The target is a TetR family transcriptional regulator from Ilyobacter, possibly just one domain of it: METVENGVKRDLIVEAARKTFVDKGYTATTIEDISRSGNISKGTFYNYFKSKEEIFVHILNLDVRERREKFEKILNLDLSLKKKYRYICREYLKDCFEAPDMSLYRLKVLFSNNLKDSEEIKALKYNLCYTSTQYFEKLFEMHKDELHESMQEKIKLSARGLSNHLRIFIYTFLTGEEYFGETKLKSNDELRKNIKMFKLDEITDLMEQVTIGGFLK

The starting binder was this nanobody, numbered sequentially along its chain: QVQLVESGGGSVQAGGSLRLSCAASGRTISDYPVAWFRQAPGKERENVAVIAPDGDPLYYAESVKGRFTISRDNAKNTVYLQMNSLKPEDTAVYYCAANKNPYFVSLYARDYDYWGQGTQVTVSS

Computed backbone of the complex, before any changes:
Amino acid sequence: METVENGVKRDLIVEAARKTFVDKGYTATTIEDISRSGNISKGTFYNYFKSKEEIFVHILNLDVRERREKFEKILNLDLSLKKKYRYICREYLKDCFEAPDMSLYRLKVLFSNNLKDSEEIKALKYNLCYTSTQYFEKLFEMHKDELHESMQEKIKLSARGLSNHLRIFIYTFLTGEEYFGETKLKSNDELRKNIKMFKLDEITDLMEQVTIGGFLK
Amino acid sequence: QVQLVESGGGSVQAGGSLRLSCAASGRTISDYPVAWFRQAPGKERENVAVIAPDGDPLYYAESVKGRFTISRDNAKNTVYLQMNSLKPEDTAVYYCAANKNPYFVSLYARDYDYWGQGTQVTVSS
Repeated sequence: METVENGVKRDLIVEAARKTFVDKGYTATTIEDISRSGNISKGTFYNYFKSKEEIFVHILNLDVRERREKFEKILNLDLSLKKKYRYICREYLKDCFEAPDMSLYRLKVLFSNNLKDSEEIKALKYNLCYTSTQYFEKLFEMHKDELHESMQEKIKLSARGLSNHLRIFIYTFLTGEEYFGETKLKSNDELRKNIKMFKLDEITDLMEQVTIGGFLK
Repeated sequence: QVQLVESGGGSVQAGGSLRLSCAASGRTISDYPVAWFRQAPGKERENVAVIAPDGDPLYYAESVKGRFTISRDNAKNTVYLQMNSLKPEDTAVYYCAANKNPYFVSLYARDYDYWGQGTQVTVSS
């Protein structure tokens, strides 16, 4: 059913869409923009994807795979827990600077308790949730003796606590707001205004101190 | 290398039940999502149900909700599809598939790397 040529063409459309979303933001991007970027017709686009949202969610799922690959590499480094955690924070923050509306959308999916979500969004939520949980649990197990003793005895709870703390930090970093049970989509322009005053290394230092500082000996 | 083998297919009257099994060999698949797909003649392969590694059913096609149940027994390295209240439109070849990426759920056939040979289910009116 699916040919090599169809797989290649789908991949080209995904690449064009990703570039366009990064350049213009999700809200400002049209299917015509994506089609023009990929040198295809709108009709050809619709052969592969039903909507802008479908391809956007697909791209976010591909990003989960890439993030997992990066985290596997970090876990395998011969480094302390604190240094590995700093590299993980840096990866999250790089994503925020590159495409802040994508980062906020991931938080919206994670914070949502909406049974009406499409099956694609439900899959994205599962993949996002387990990425954090699995890799923080692995990190803590590998470096158990670097944790505060009370954290050592409750690794799963401690790792999930850290993961949730990291998510709220990112929300506040992106929006400048406290989370009160609602995540509103914002344009890349609005989000970039909030984050441009920080350098990557400065905010990485702050994120590390605020989130993992109380977990360490 | 993972090998998946479906069983439990066959012919049944409308309203009847069948239980499909997907036995994995070669290595454990306990950390991997597993899906059931089906393909009727002349149609594209469609996702029927997806189960997470921990046993949570994450997806059912709308056409099968309330009638089909996906489950797994990781000690036996096996995934099941219980099909109740079968209809003629459930007639298809049913495939189980496993994703090579641990803890990564997808609804799309192209993201599954290991496939069984399929088992025929025929529902007569």

Every structure and outcome here was predicted by a model, and none was checked by experiment.

## Trial 1: Tyr103Arg and Val105Ser

Once Tyr103Arg and Val105Ser were in the binder's CDR3, predicted affinity was lower. Tyr103 had rested against the target's Tyr130, and Val105 against its Ala123 and Tyr126, while their backbones hydrogen-bonded to target Arg68 and Asn127, respectively. The variant could not be placed reliably. Trading both side chains for more polar ones may have weakened the packing, though we cannot separate their effects.

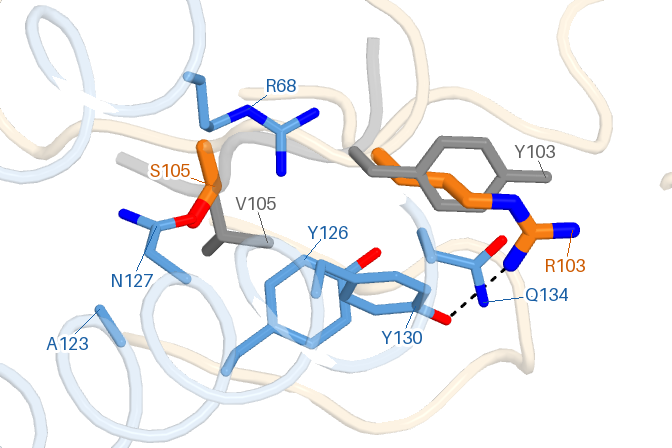
Tyr103Arg and Val105Ser near target Arg68, Ala123, Tyr126, Asn127 and Tyr130, with old side chains in gray, new ones in orange and target residues in blue. Here and below, any dashes link polar atoms that lie close in one sampled model; the description keeps to bonds found in a majority of the models.

## Trial 2: Asp111Glu

The Asp111Glu change hurt predicted binding. Asp111, in CDR3, had formed a salt bridge with the target's Arg65. Glutamate kept the charge and added a methylene, yet no dependable pose emerged. Perhaps the extra reach did not suit these particular surroundings.

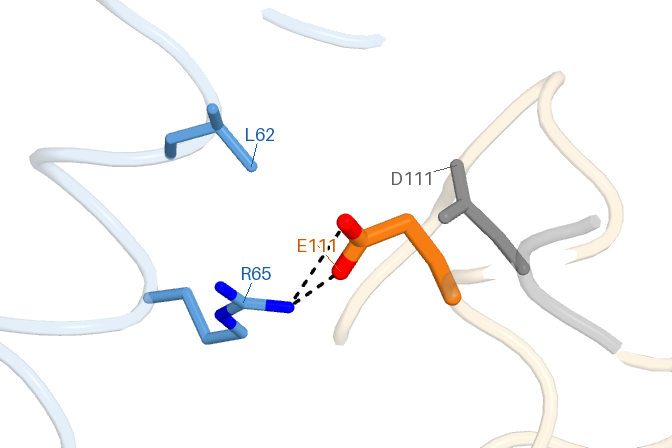
Asp111Glu beside target Leu62 and Arg65.

## Trial 3: Phe104Leu

Modelled engagement of the target by the Phe104Leu variant waned. This CDR3 phenylalanine had nestled among the target's Asn61, Val64, Arg65, Arg68 and Asn127. With leucine, the binding geometry became uncertain. Leucine is hydrophobic too, so the site probably needed the ring's size or flat shape.

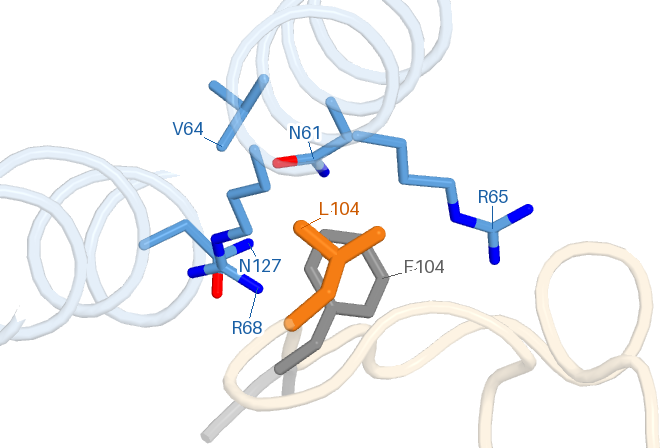
Phe104Leu among target Asn61, Val64, Arg65, Arg68 and Asn127.

## Trial 4: Tyr103Ile and Tyr108Gly

In the presence of Tyr103Ile and Tyr108Gly, computed binding appeared diminished. Tyr103 had leaned on the target's Tyr130, and Tyr108, also in CDR3, had hydrogen-bonded to its Glu120. The model found no convincing arrangement for the variant. Glycine has no side chain to make that bond and can loosen a loop, a plausible cause that this pair did not isolate.

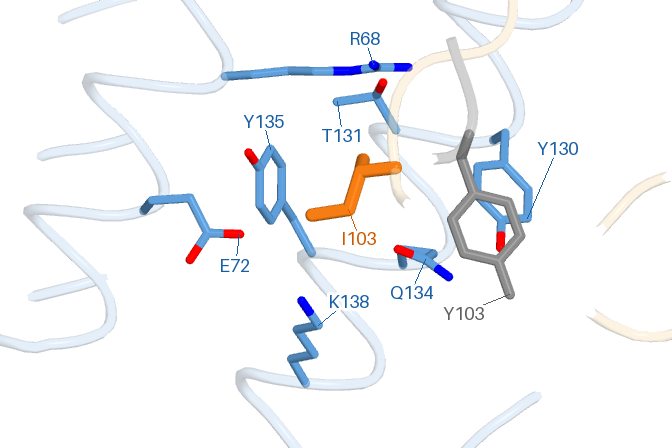
Tyr103Ile with target residues including Arg68, Tyr130 and Gln134.

## Trial 5: Tyr103Gly and Phe104Tyr

With Tyr103Gly and Phe104Tyr in the sequence, expected affinity fell. Glycine removed the ring that had met the target's Tyr130, while tyrosine added a hydroxyl to the ring lodged by its Val64 and Arg65. Either missing bulk or crowding could have been responsible, and the pose was too uncertain to say.

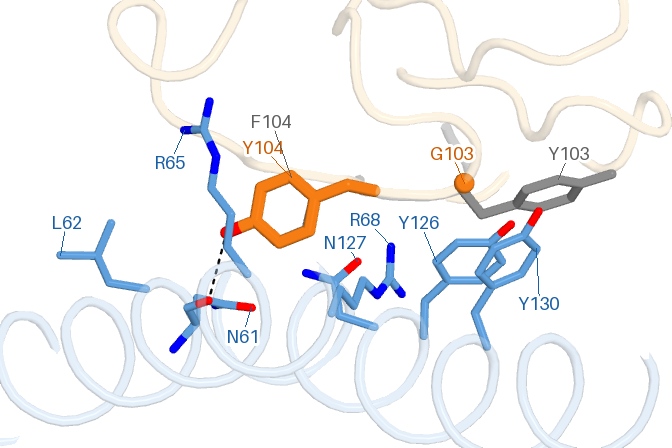
Phe104Tyr and Tyr103Gly near target Asn61, Arg65, Arg68, Asn127 and Tyr130.

## Trial 6: Asp54Leu

The Asp54Leu change was predicted to hurt binding. The binder's Asp54, in CDR2, had made no consistent contact with the target, yet the leucine variant had no trustworthy pose. The contacts did not explain this result.

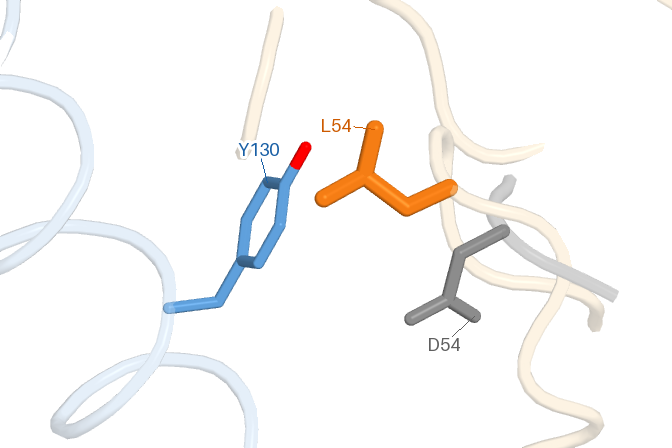
Asp54Leu shown with target Tyr130.

## Trial 7: Asp111His

Engagement by the Asp111His variant weakened in the model, and its placement was unresolved. Histidine lacks the negative charge that had paired Asp111 with the target's Arg65. That loss may have mattered, but glutamate had also fared worse, so charge could not be the whole story.

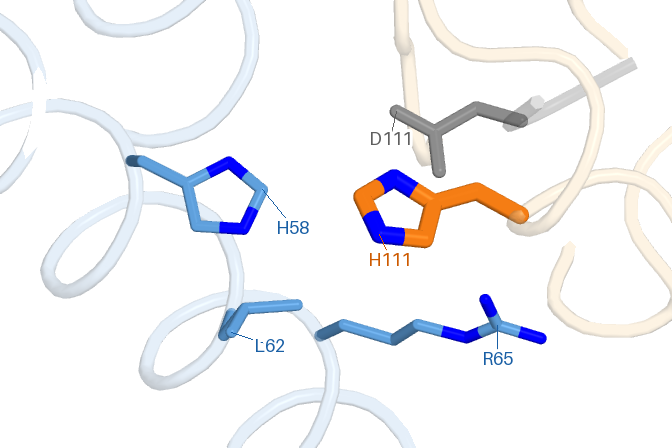
Asp111His near target His58, Leu62 and Arg65.

## Trial 8: Ala52Val and Val105Thr

With Ala52Val and Val105Thr present, predicted binding appeared reduced. Ala52, in CDR2, and Val105 had both touched the target's Tyr126. One position gained bulk and the other swapped a methyl for a hydroxyl, so either might have disturbed that shared contact. No reliable pose emerged, and the starting design remained the current lead.

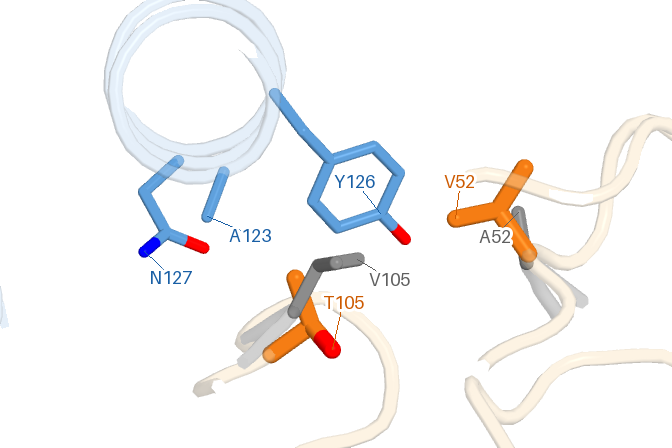
Val105Thr and Ala52Val around target Ala123, Tyr126 and Asn127.

## Trial 9: Val105Tyr

Once Val105Tyr was in the sequence, predicted affinity was much higher. Like valine, tyrosine lay against the target's Ala123 and Tyr126 and kept the backbone hydrogen bond to Asn127. It also added a hydrogen bond to the backbone of Ala123. The larger ring probably covered this helix more fully, with its hydroxyl offering an extra anchor.

The effects spread along the binder. Ala52 lost touch with the target's Tyr126, while Pro33, in CDR1, gained it. Binder Lys100 formed a salt bridge with target Glu69, and binder Asn101 settled against target Arg68. This variant became the current lead.

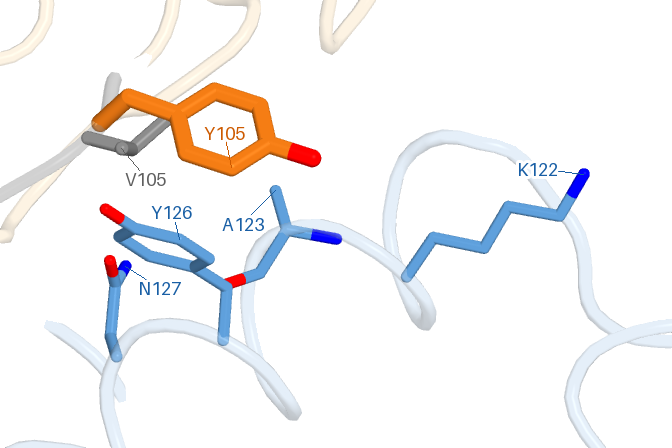
Val105Tyr beside target Lys122, Ala123, Tyr126 and Asn127.

## Trial 10: Asn101Gln and Tyr103Ile

The Asn101Gln and Tyr103Ile changes were roughly neutral for predicted binding. The longer Gln101 still touched the target's Arg68 and now reached Arg65, hydrogen-bonding to its backbone. Ile103 kept the backbone bond to target Arg68 and the contacts with Tyr126 and Tyr130, but lost Gln134. Gain and loss may have cancelled, and neither substitution was kept.

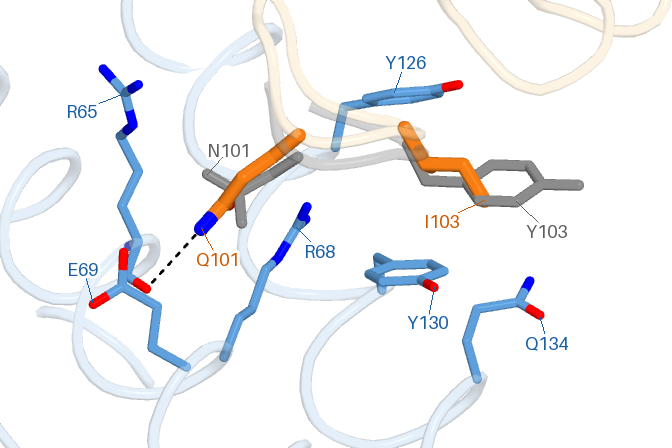
Tyr103Ile and Asn101Gln near target Arg65, Arg68, Tyr126, Tyr130 and Gln134.

## Trial 11: Arg110Tyr and Asp111Glu

Computed engagement by the Arg110Tyr and Asp111Glu variant intensified. In the current lead, CDR3's Arg110 had made a salt bridge with the target's Glu54 and a hydrogen bond to its His58, but sat close to the like charge of target Arg10. The neutral Tyr110 packed against Arg10 and His58 and hydrogen-bonded to Glu54, plausibly relieving repulsion.

Next door, Asp111 had only grazed the target's His58 and Arg65, whereas Glu111 hydrogen-bonded to His58 and made a backbone hydrogen bond with Arg65. Remember that Asp111Glu alone had hurt predicted binding in the starting design, so its effect may have depended on its neighbors. Both substitutions joined the current lead.

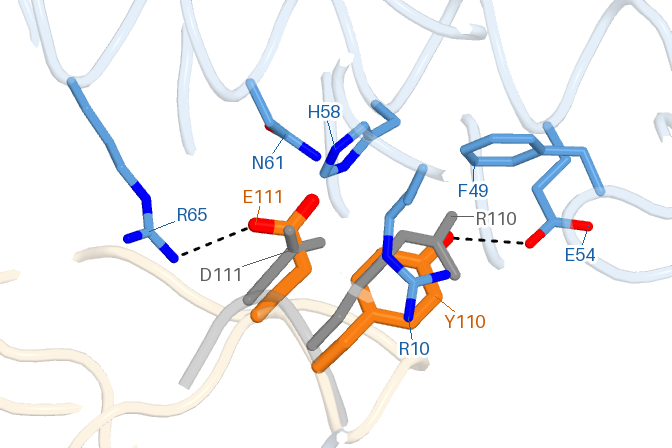
Arg110Tyr and Asp111Glu with target Arg10, Glu54, His58 and Arg65.

## Trial 12: Leu107Asn and Tyr108His

In the presence of Leu107Asn and Tyr108His, modelled binding appeared essentially unaffected. Leu107, in CDR3, had lain against the target's Glu119 and Glu120, which asparagine only brushed. His108 reproduced tyrosine's contacts with target Glu54 and Glu120, including the hydrogen bond to the latter. Binder Tyr105 lost its bond to the target's Ala123 backbone, which suggested that this bond was not essential. The current lead stayed as it was.

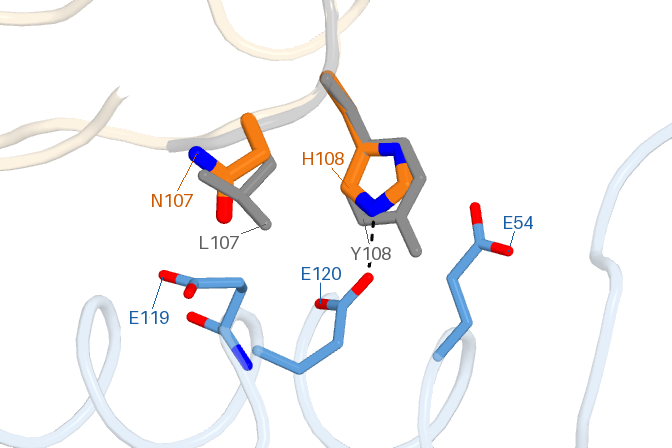
Tyr108His and Leu107Asn near target Glu54, Glu119 and Glu120.

## Trial 13: Leu107Glu

Once Leu107Glu was introduced, expected affinity was far lower. A negative charge now occupied the position that had faced the target's Glu119 and Glu120, and no credible pose remained. Since neutral asparagine had been tolerated alongside His108, repulsion seemed a likelier cause than the loss of leucine.

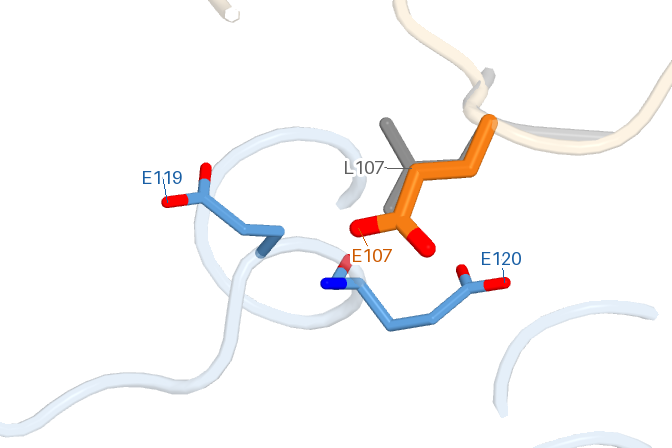
Leu107Glu, laid onto the earlier design's pose, beside target Glu119 and Glu120.

## Trial 14: Pro102Ile and Tyr105Ser

The Pro102Ile and Tyr105Ser changes hurt predicted binding severely. Pro102, in CDR3, had made a backbone hydrogen bond with the target's Arg68, and Tyr105 had covered its Ala123 and Tyr126. The variant could not be positioned with confidence. Isoleucine lacks proline's rigidity and serine is too small to stand in for a ring, so either could have contributed.

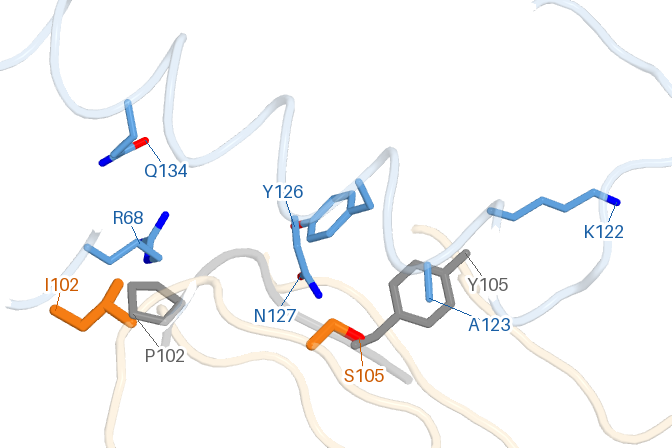
Tyr105Ser and Pro102Ile with target Arg68, Ala123, Tyr126 and Asn127.

## Trial 15: Asn99Val and Tyr108Arg

Predicted engagement by the Asn99Val and Tyr108Arg variant grew stronger. At CDR3 position 99, both side chains merely skimmed the target's Arg65. At 108, tyrosine's hydrogen bond to target Glu120 gave way to arginine's salt bridges with both Glu54 and Glu120. Binder Tyr110 also picked up a contact with target Phe49. A positive charge between two acids was an attractive explanation, although valine's share was not tested separately. Both substitutions were carried into the current lead.

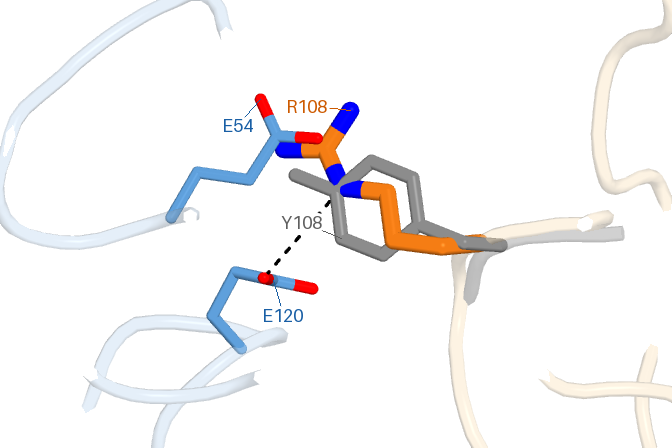
Tyr108Arg with target Glu54 and Glu120.

## Trial 16: Tyr59Asn and Tyr105His

With Tyr59Asn and Tyr105His in place, computed binding appeared weaker. Tyr59, in CDR2, had rested on the target's Glu119, which asparagine hardly reached. His105 retained tyrosine's contacts with target Ala123, Tyr126 and Asn127. Elsewhere, binder Leu107 lost target Glu120, while binder Glu111 gained target Asn61. Two smaller side chains may have covered the surface less well, and the pair was set aside.

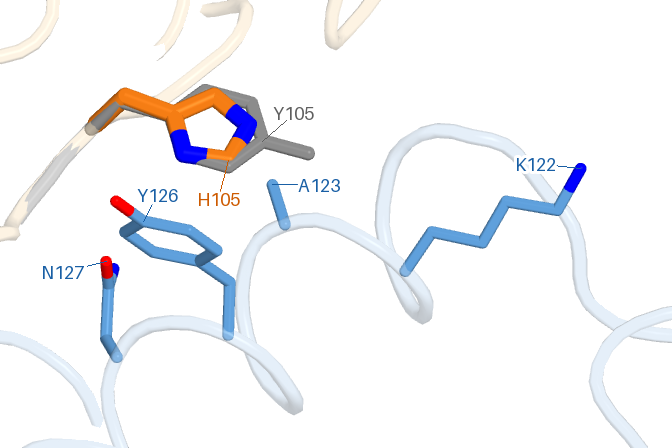
Tyr105His beside target Lys122, Ala123, Tyr126 and Asn127.

## Trial 17: Pro53Leu and Tyr110Ile

Once Pro53Leu and Tyr110Ile were in the sequence, predicted affinity dropped. At CDR2 position 53, both residues made only glancing contact with the target's Tyr126. Ile110 still touched target Arg10 but gave up Phe49, His58 and the hydrogen bond to Glu54. Those losses could account for the result, though replacing proline might also have altered CDR2. Neither substitution was kept.

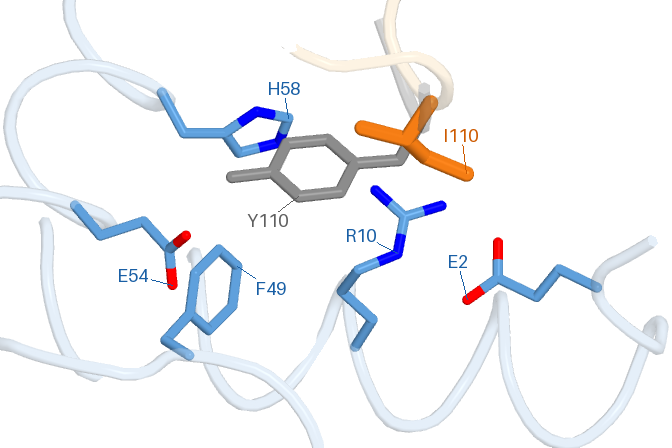
Tyr110Ile near target Arg10, Phe49, Glu54 and His58.

## The resulting design

The best design overall came from trial 15 and carried Asn99Val, Val105Tyr, Tyr108Arg, Arg110Tyr and Asp111Glu, all in CDR3. It was predicted to bind far better than the start, with a confidently modelled interface.

Its sequence was: QVQLVESGGGSVQAGGSLRLSCAASGRTISDYPVAWFRQAPGKERENVAVIAPDGDPLYYAESVKGRFTISRDNAKNTVYLQMNSLKPEDTAVYYCAAVKNPYFYSLRAYEYDYWGQGTQVTVSS

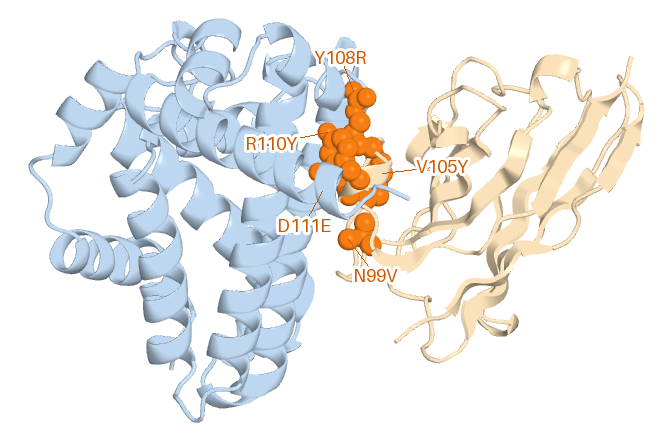
The whole final complex, with the target in pale blue, the binder in pale orange and side chains that differ from the start as orange spheres.

## What this target wants

So what did the predictions favor? First, aromatic side chains in CDR3 against the target's helices: phenylalanine at binder position 104, among target Asn61, Val64, Arg65 and Asn127, and tyrosine at 105, over target Ala123 and Tyr126. Binder Pro102 and Tyr103 held target Arg68 through their backbones, while Pro33, Leu58 and Tyr59 added support on target Tyr126 and Glu119.

Second, they favored side chains matched to the local charge. That meant an uncharged residue at binder position 107, arginine at 108 between target Glu54 and Glu120, and tyrosine at 110 beside target Arg10. Binder Glu111, introduced together with Tyr110, bonded to target His58, and binder Asp113 paired with target Arg65. The support for positions 108, 110 and 111 came from paired substitutions, so it was less direct than for 104 and 105.

Above all, the predictions argued against an acid at binder position 107 and against giving up the ring at 104. They also disfavored leucine at binder position 54 and, in the combinations tried, small polar residues at 105, glycine at 103 or 108, and isoleucine at 110.